Q: The target is the antitoxin component of a toxin-antitoxin system from Lactobacillales: MVNFKEELMELLVDLLGILSEHKQRHNVNYFIETLKNMIAIIQNIENLEIPNECIEQLRKMYKSMFFPRDGLSDFYILDSDATYMTKCNTQFSSLLNRIDALLEE

The starting nanobody, numbered sequentially along its chain, is: EVQLVESGGGLVQPGGSLRLSCAASGVTYSSTIMGWFRQAPGKGREFVATHHRLGGGGRTNYADSVKGRFTISRDNAGNSVYLQMNSLRAEDTAVYYCLFVEKRGPGSYERDEYWGQGTQVTVSS

Here is the predicted structure of the unmutated complex.
Amino acid sequence: MVNFKEELMELLVDLLGILSEHKQRHNVNYFIETLKNMIAIIQNIENLEIPNECIEQLRKMYKSMFFPRDGLSDFYILDSDATYMTKCNTQFSSLLNRIDALLEE
Amino acid sequence: EVQLVESGGGLVQPGGSLRLSCAASGVTYSSTIMGWFRQAPGKGREFVATHHRLGGGGRTNYADSVKGRFTISRDNAGNSVYLQMNSLRAEDTAVYYCLFVEKRGPGSYERDEYWGQGTQVTVSS
Repeated sequence: MVNFKEELMELLVDLLGILSEHKQRHNVNYFIETLKNMIAIIQNIENLEIPNECIEQLRKMYKSMFFPRDGLSDFYILDSDATYMTKCNTQFSSLLNRIDALLEE
Repeated sequence: EVQLVESGGGLVQPGGSLRLSCAASGVTYSSTIMGWFRQAPGKGREFVATHHRLGGGGRTNYADSVKGRFTISRDNAGNSVYLQMNSLRAEDTAVYYCLFVEKRGPGSYERDEYWGQGTQVTVSS
């Protein structure tokens, strides 16, 4: 069974990977740096559980990426292979929902 | 449900031009992306161009093979997209498909992809 800290870390790393791997015409620098900082916060927690104050900090950082214009929810992966493109965008949307759900618990 | 109507395909000689149109109806939420893909015989469907209506004025993306020859545009309402194809080559021969991406509404990160039935473009000398 994957605990909360491990699950959140895996989802953040996966999201970071998707943004880093897909060369897009979006400016993703803010998202990548924010995700790296969130990951670093979690990595510096010595306990198995994430303190509530850290969860609040992570939630604020996550929400900061969803500004109204060109925010993270508007990121769309383009690929020459339409089937692969659909798979990637479905995976991306699922990651956003799962991270949001974990941080709102 | 979103429905897409494509038009403008046909037979043209190398060096010629065509203009493709795609109109979306049944739109419930805003679309951030409309675009064009194509599929040549025996090949997978490949990216041609997208118009991304985020922020002020939108953003366009093109496959390298069509840059400088193809221009994507969108009407003011944002539910019709056009592809102006100039300097056409035999390698542009394909069925061209319209893509419409609709967000599922406020508070959801999921998007629905809608595809047209395709319009044939044939470039032959």

A: All structures and outcomes here are computed rather than measured, with each effect inferred by comparing predicted interfaces.

Q: Give me a call on G55S/R59S/E113I: keep, cut, or indifferent?

A: Cut; predicted binding worsens. In the parent sequence, CDR2's Gly55 grazes target Arg69 and Arg59 rests against target Arg25, while CDR3's Glu113 hydrogen-bonds to target Tyr76 and Thr86. Isoleucine's side chain cannot make those bonds, which may matter. However, the variant has no reliable docked position, so its contacts are unknown.

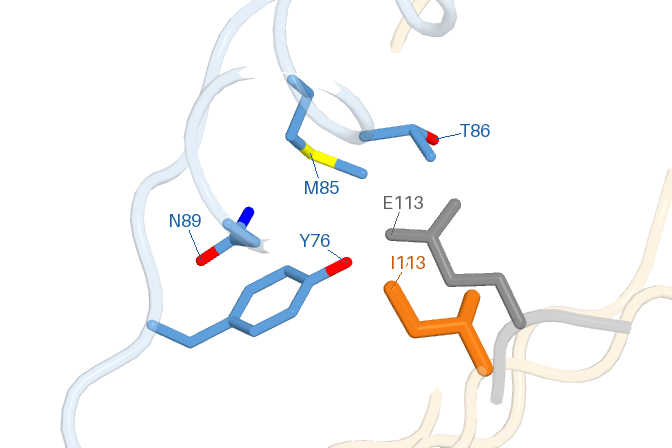
E113I near target Tyr76, Met85, Thr86 and Asn89, with the old side chain gray, the new one orange and target residues blue. These views use one predicted model apiece and draw its polar contacts as dashes; a bond that most other predictions lack is treated as absent in the text.

Q: Tell me whether the L54M/G55Y/R111T variant gains or loses affinity for the target.

A: It is predicted to lose affinity, so the parent sequence stays. Binder Leu54 lies against target Asp70. CDR3's Arg111 contacts target Phe92 and hydrogen-bonds to Ser93 and the Phe75 backbone. Threonine may be too short for that site, but the complex is too uncertain to separate this from the CDR2 mutations.

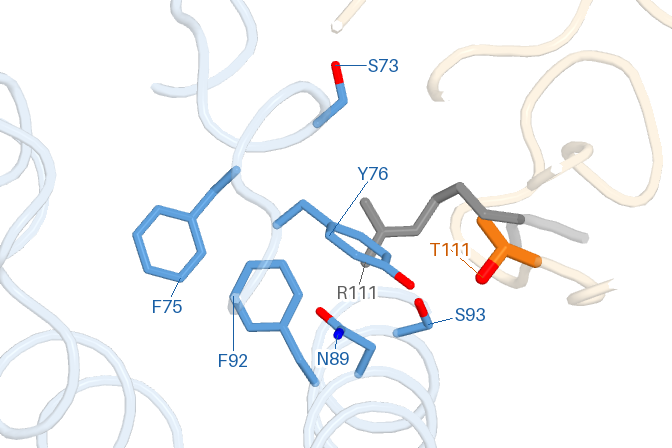
R111T with target Ser73, Phe75, Tyr76, Asn89, Phe92 and Ser93.

Q: If we make G57A/R111W, do we lose affinity?

A: No, we gain it in the prediction, and this becomes the parent sequence. Binder Trp111 gives up arginine's contacts and settles against target Asp74 and Tyr76. Binder Lys103 trades its salt bridge to target Asp74 for a hydrogen bond to the Ser73 backbone, and framework Arg45 loses some contact with target Ala82. Binder position 57 has no lasting contact before or after. A broad aromatic ring plausibly suits the surface beside target Tyr76, though the two mutations are not tested apart.

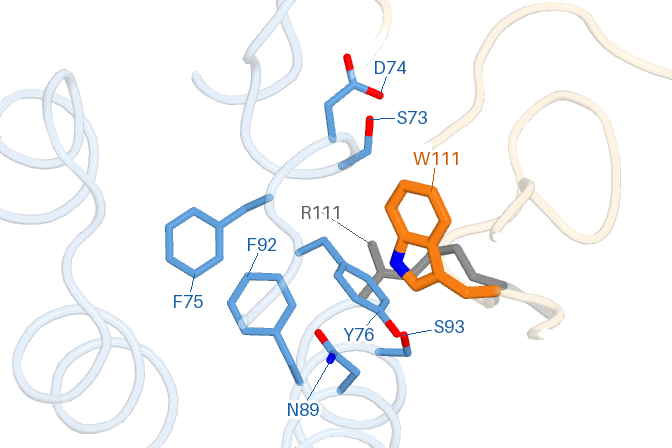
R111W among target Ser73, Asp74, Phe75, Tyr76, Asn89, Phe92 and Ser93.

Q: What is the call on I33T/V101F/K103H?

A: Cut; modelled binding worsens. CDR1's Ile33 and CDR3's Val101 both press against target Tyr76. Threonine offers less nonpolar surface, phenylalanine may crowd the site, and histidine may not reach the target Ser73 backbone as lysine does. These remain guesses, since the variant cannot be placed with confidence.

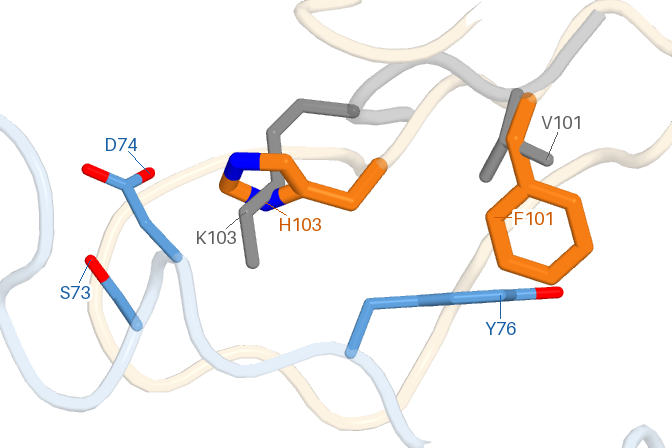
V101F/K103H, laid onto the parent's pose, near target Ser73, Asp74 and Tyr76.

Q: Does G55I/E113M gain or lose affinity?

A: It loses a great deal of predicted affinity and is dropped. Binder Gly55 has no regular target contact in this parent sequence, whereas methionine removes the carboxylate through which Glu113 bonds to target Tyr76 and Thr86. No dependable complex emerges, but this again suggests that those hydroxyls favor a hydrogen-bond acceptor.

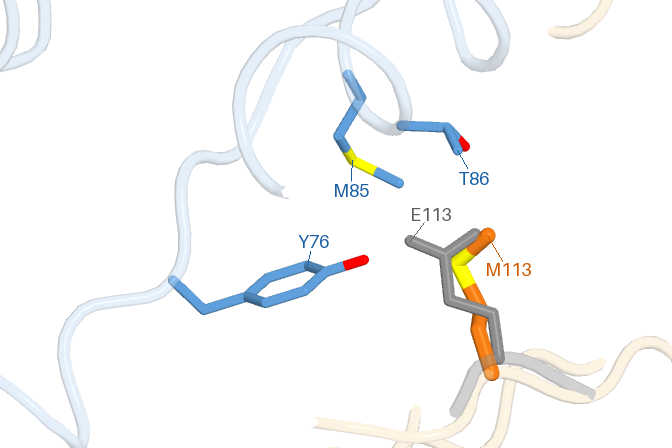
E113M, laid onto the parent's pose, beside target Tyr76, Met85 and Thr86.

Q: If we make S31A/L99V/Y109W, do we lose affinity?

A: Yes, computed affinity falls sharply, and the parent sequence stands. Binder Ser31 has no steady partner, and Leu99 only brushes target Met85. CDR3's Tyr109, however, nestles among target Phe66, Ser73, Leu96, Asn97 and Asp100, with its backbone bonded to Ser93. Tryptophan may be too bulky there, although the variant's placement is too doubtful to show a clash.

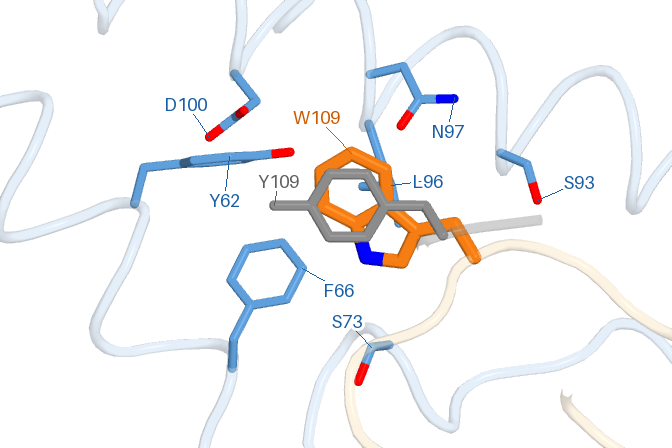
Y109W with target Tyr62, Phe66, Ser73, Ser93, Leu96, Asn97 and Asp100.

Q: Keep, cut, or indifferent on G55R/E113P?

A: Cut; predicted binding is far worse, with no trustworthy docking. Arginine adds a long, charged side chain at a binder position with no steady contact. Proline removes Glu113's bonds to target Tyr76 and Thr86 and constrains the CDR3 backbone. This trial alone cannot divide the loss between them.

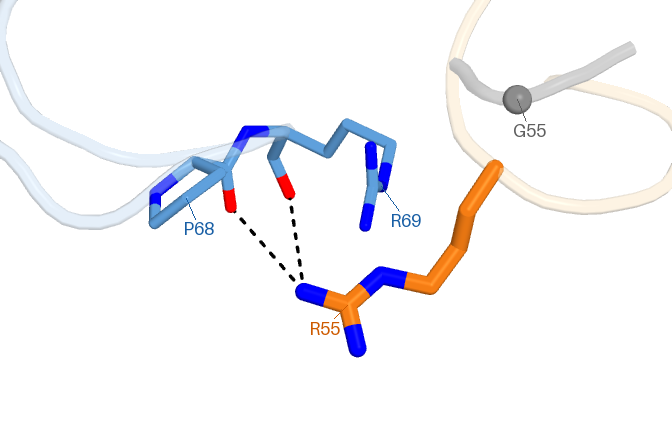
G55R near target Pro68 and Arg69.

Q: Tell me whether S31N/G55R/G105S gains or loses affinity.

A: It makes a large predicted gain and becomes the parent sequence. None of these binder positions has a steady contact beforehand. Now Asn31 lightly touches target Asp74 and Arg55 lies against target Arg69, while Ser105 remains without a partner. Binder Tyr109 also gains contact with target Ser93. Arginines can stack despite their like charges, which may help, but the credit belongs to the set. Since G55R is tolerated here, proline looks the likelier cause of the previous loss.

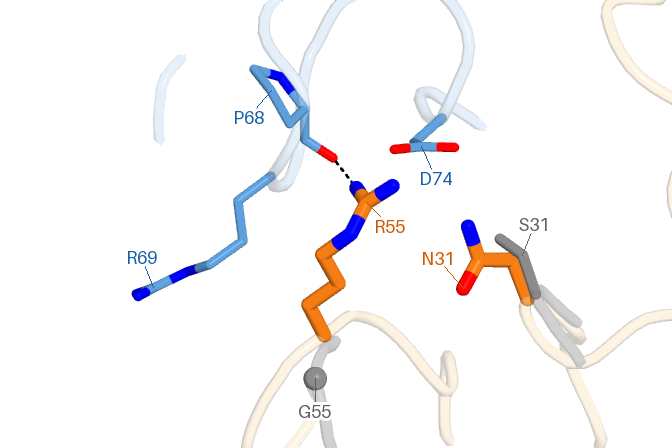
G55R and S31N with target Pro68, Arg69 and Asp74.

Q: Do we lose affinity with G58S/E102R/D112N?

A: No, modelled affinity rises, and all three mutations are carried forward. None of these positions contacts the target consistently, before or after. Elsewhere, binder Arg45 regains its fit against target Ala82 and Glu113 gains contact with target Tyr76, while binder Phe47 and His52 lose touch with target Leu78 and Asp74, respectively. Removing negative charge might suit this aspartate-rich site, but the contacts do not clearly explain the gain.

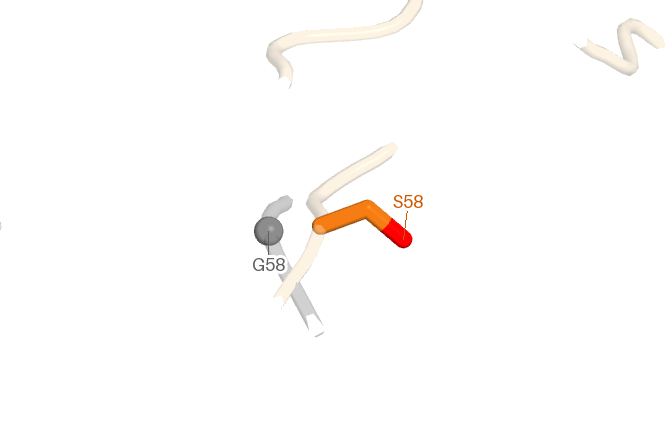
G58S, with no target residue close enough to be drawn.

Q: Give me a call on L54R/R55S/V101L.

A: Cut; predicted binding worsens. Binder Arg54 forms a salt bridge with target Asp70, which leucine only skims. Ser55 grazes target Arg69, as Arg55 does in this parent sequence, and Leu101 keeps valine's contact with target Tyr76. The contacts just gained by binder Arg45 and Glu113 disappear, so the new salt bridge may come with a poorer fit elsewhere.

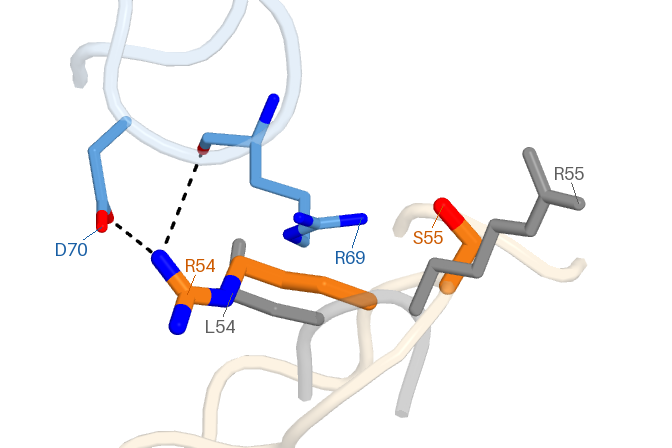
L54R/R55S beside target Arg69 and Asp70.

Q: Does the Y109E/W111Y variant gain or lose affinity?

A: It loses heavily in the prediction and is discarded. In the parent sequence, Tyr109 fills its site and also hydrogen-bonds to target Asp100. Glutamate removes the ring and would bring a negative charge near that aspartate, while tyrosine at 111 offers a smaller ring to target Asp74 and Tyr76. Either could hurt, and the binding mode is unresolved.

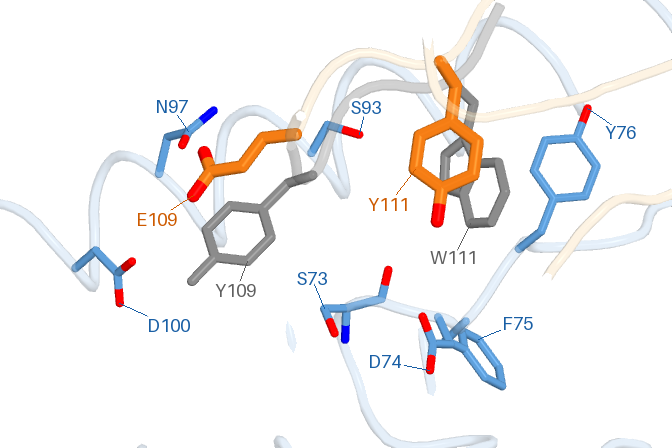
Y109E/W111Y, laid onto the parent's pose, with target Ser73, Asp74, Phe75, Tyr76, Ser93, Asn97 and Asp100.

Q: If we make R102Q/E110D/E113R, do we lose affinity?

A: Yes, predicted affinity drops steeply, so the parent sequence stays. Binder position 102 still has no partner, and Asp110 preserves glutamate's hydrogen bond to target Asn97. Arg113 touches target Thr86 but loses the bond to it and all contact with Tyr76. Binder Tyr109 also loses some contact with target Ser93. Every variant replacing Glu113 fares worse, which points to its carboxylate, though other mutations always accompany it.

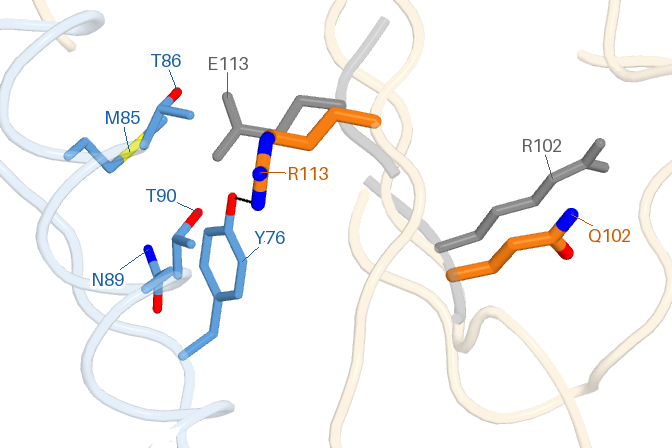
E113R/R102Q with target Tyr76, Met85, Thr86, Asn89 and Thr90.

Q: What is your call on N31S/W111Y/N112Y?

A: Cut; computed binding is much worse, and the docking is uncertain. In the current parent sequence, Asn31 hydrogen-bonds to target Asp74, which the shorter serine may not reach. Tyr111 again shrinks the ring facing target Asp74 and Tyr76, and Tyr112 adds bulk where asparagine has no steady contact. Both trials containing W111Y do badly, hinting that an aromatic ring alone is not enough.

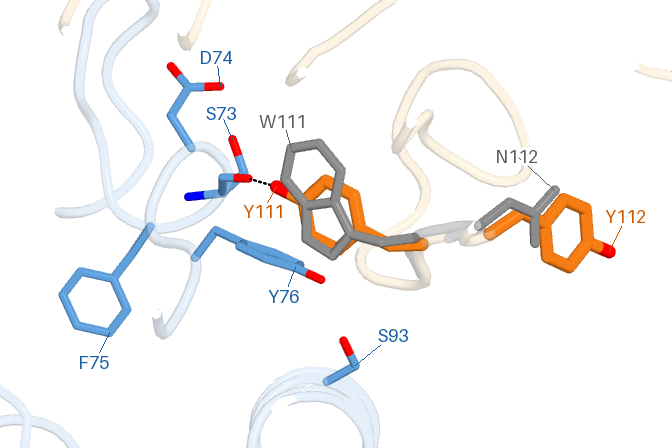
W111Y/N112Y near target Ser73, Asp74, Phe75, Tyr76 and Ser93.

Q: Tell me whether T32S/R104A gains or loses affinity.

A: Neither; predicted affinity is about the same, and the parent sequence is retained. Binder positions 32 in CDR1 and 104 in CDR3 make no lasting target contact in either version, which probably explains their tolerance of smaller side chains.

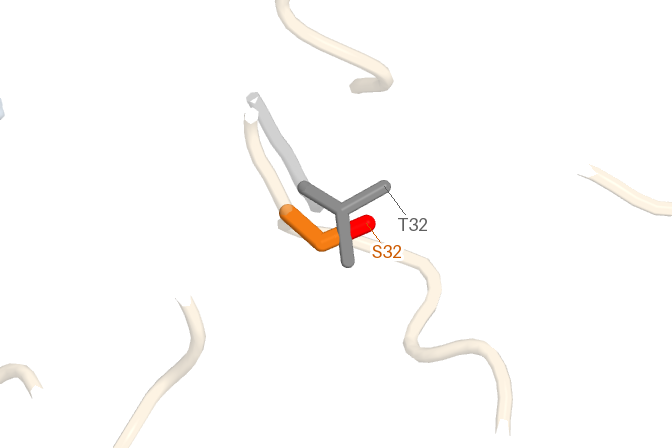
T32S, with no target residue near enough to be drawn.

Q: Do we lose affinity with N31K/L54N/Y109F?

A: Yes, modelled affinity falls, and the mutations are dropped. Binder Lys31 replaces asparagine's hydrogen bond to target Asp74 with a salt bridge. Asn54 also bonds to Asp74, whereas leucine only brushes target Asp70. Phe109 keeps tyrosine's ring contacts and backbone bond but, lacking the hydroxyl, loses the bond to target Asp100. That may outweigh the new polar contacts, though Y109F is not tested alone.

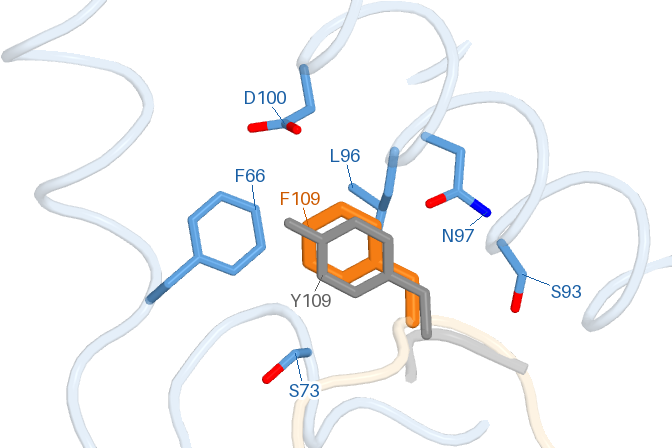
Y109F among target Phe66, Ser73, Ser93, Leu96, Asn97 and Asp100.

Q: Keep, cut, or indifferent on R55G/E110D/W111R?

A: Cut; predicted binding worsens greatly. Binder Gly55 still grazes target Arg69 and Asp110 still bonds to target Asn97, but Arg111 finds no stable contact where tryptophan meets target Asp74 and Tyr76. The binder shifts, bringing its Thr32 against target Asp74 and its Lys103 against Ser73 and Asp74. It loses the hydrogen bonds from its Asn31 and Lys103, along with the contact between its Asn61 and target Leu78. Tryptophan may therefore help hold the orientation, although E110D appears in another large loss and cannot be cleared.

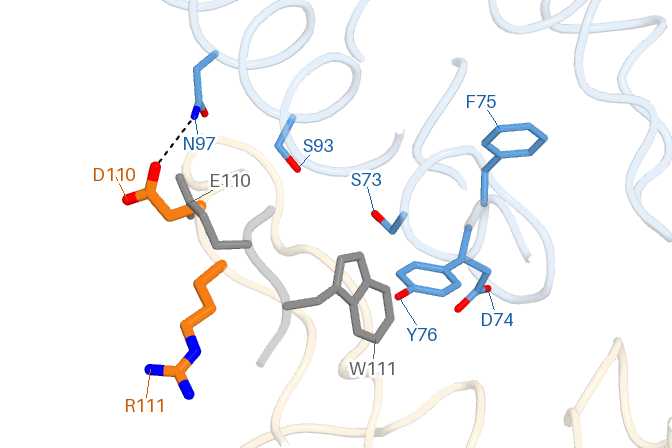
W111R/E110D with target Ser73, Asp74, Phe75, Tyr76, Ser93 and Asn97.

Q: Which design is best overall?

A: The one carrying S31N/G55R/G57A/G58S/E102R/G105S/R111W/D112N. It is predicted to bind far better than the start, with a confidently modelled interface.

Its sequence is: EVQLVESGGGLVQPGGSLRLSCAASGVTYSNTIMGWFRQAPGKGREFVATHHRLRGASRTNYADSVKGRFTISRDNAGNSVYLQMNSLRAEDTAVYYCLFVRKRSPGSYEWNEYWGQGTQVTVSS

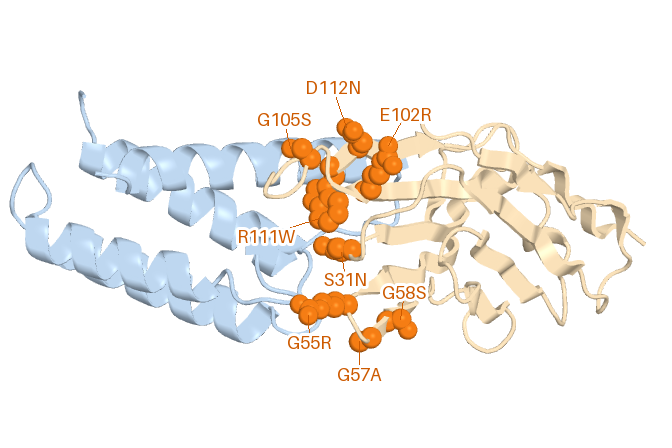
The whole final complex, with the target pale blue, the binder pale orange and side chains that differ from the start as orange spheres.

Q: What does this target want from a binder?

A: The predictions favor an interface led by CDR3. Binder position 109 suits tyrosine, with its ring against target Phe66 and Leu96 and a hydrogen bond to Asp100. Position 111 suits tryptophan against target Asp74 and Tyr76, and 113 suits glutamate bonding to target Tyr76 and Thr86. Binder Ile33 and Val101 give that same Tyr76 compact nonpolar neighbors.

Around this core, binder Asn31, Lys103 and Glu110 hydrogen-bond to target Asp74, the Ser73 backbone and Asn97, respectively, and binder Arg59 forms a salt bridge with target Asp70. Framework Phe37, Arg45, Phe47, Asn61 and Trp115 cover the target stretch from Leu78 to Met85, with backbone bonds to its Ser80 and Ala82.

Because mutations come in groups, these preferences are inferences. The predictions argue against replacing binder Tyr109, Trp111 or Glu113, even with another aromatic at the first two, and against adding salt bridges at the expense of existing contacts. Binder positions 32 and 104 appear freer to vary.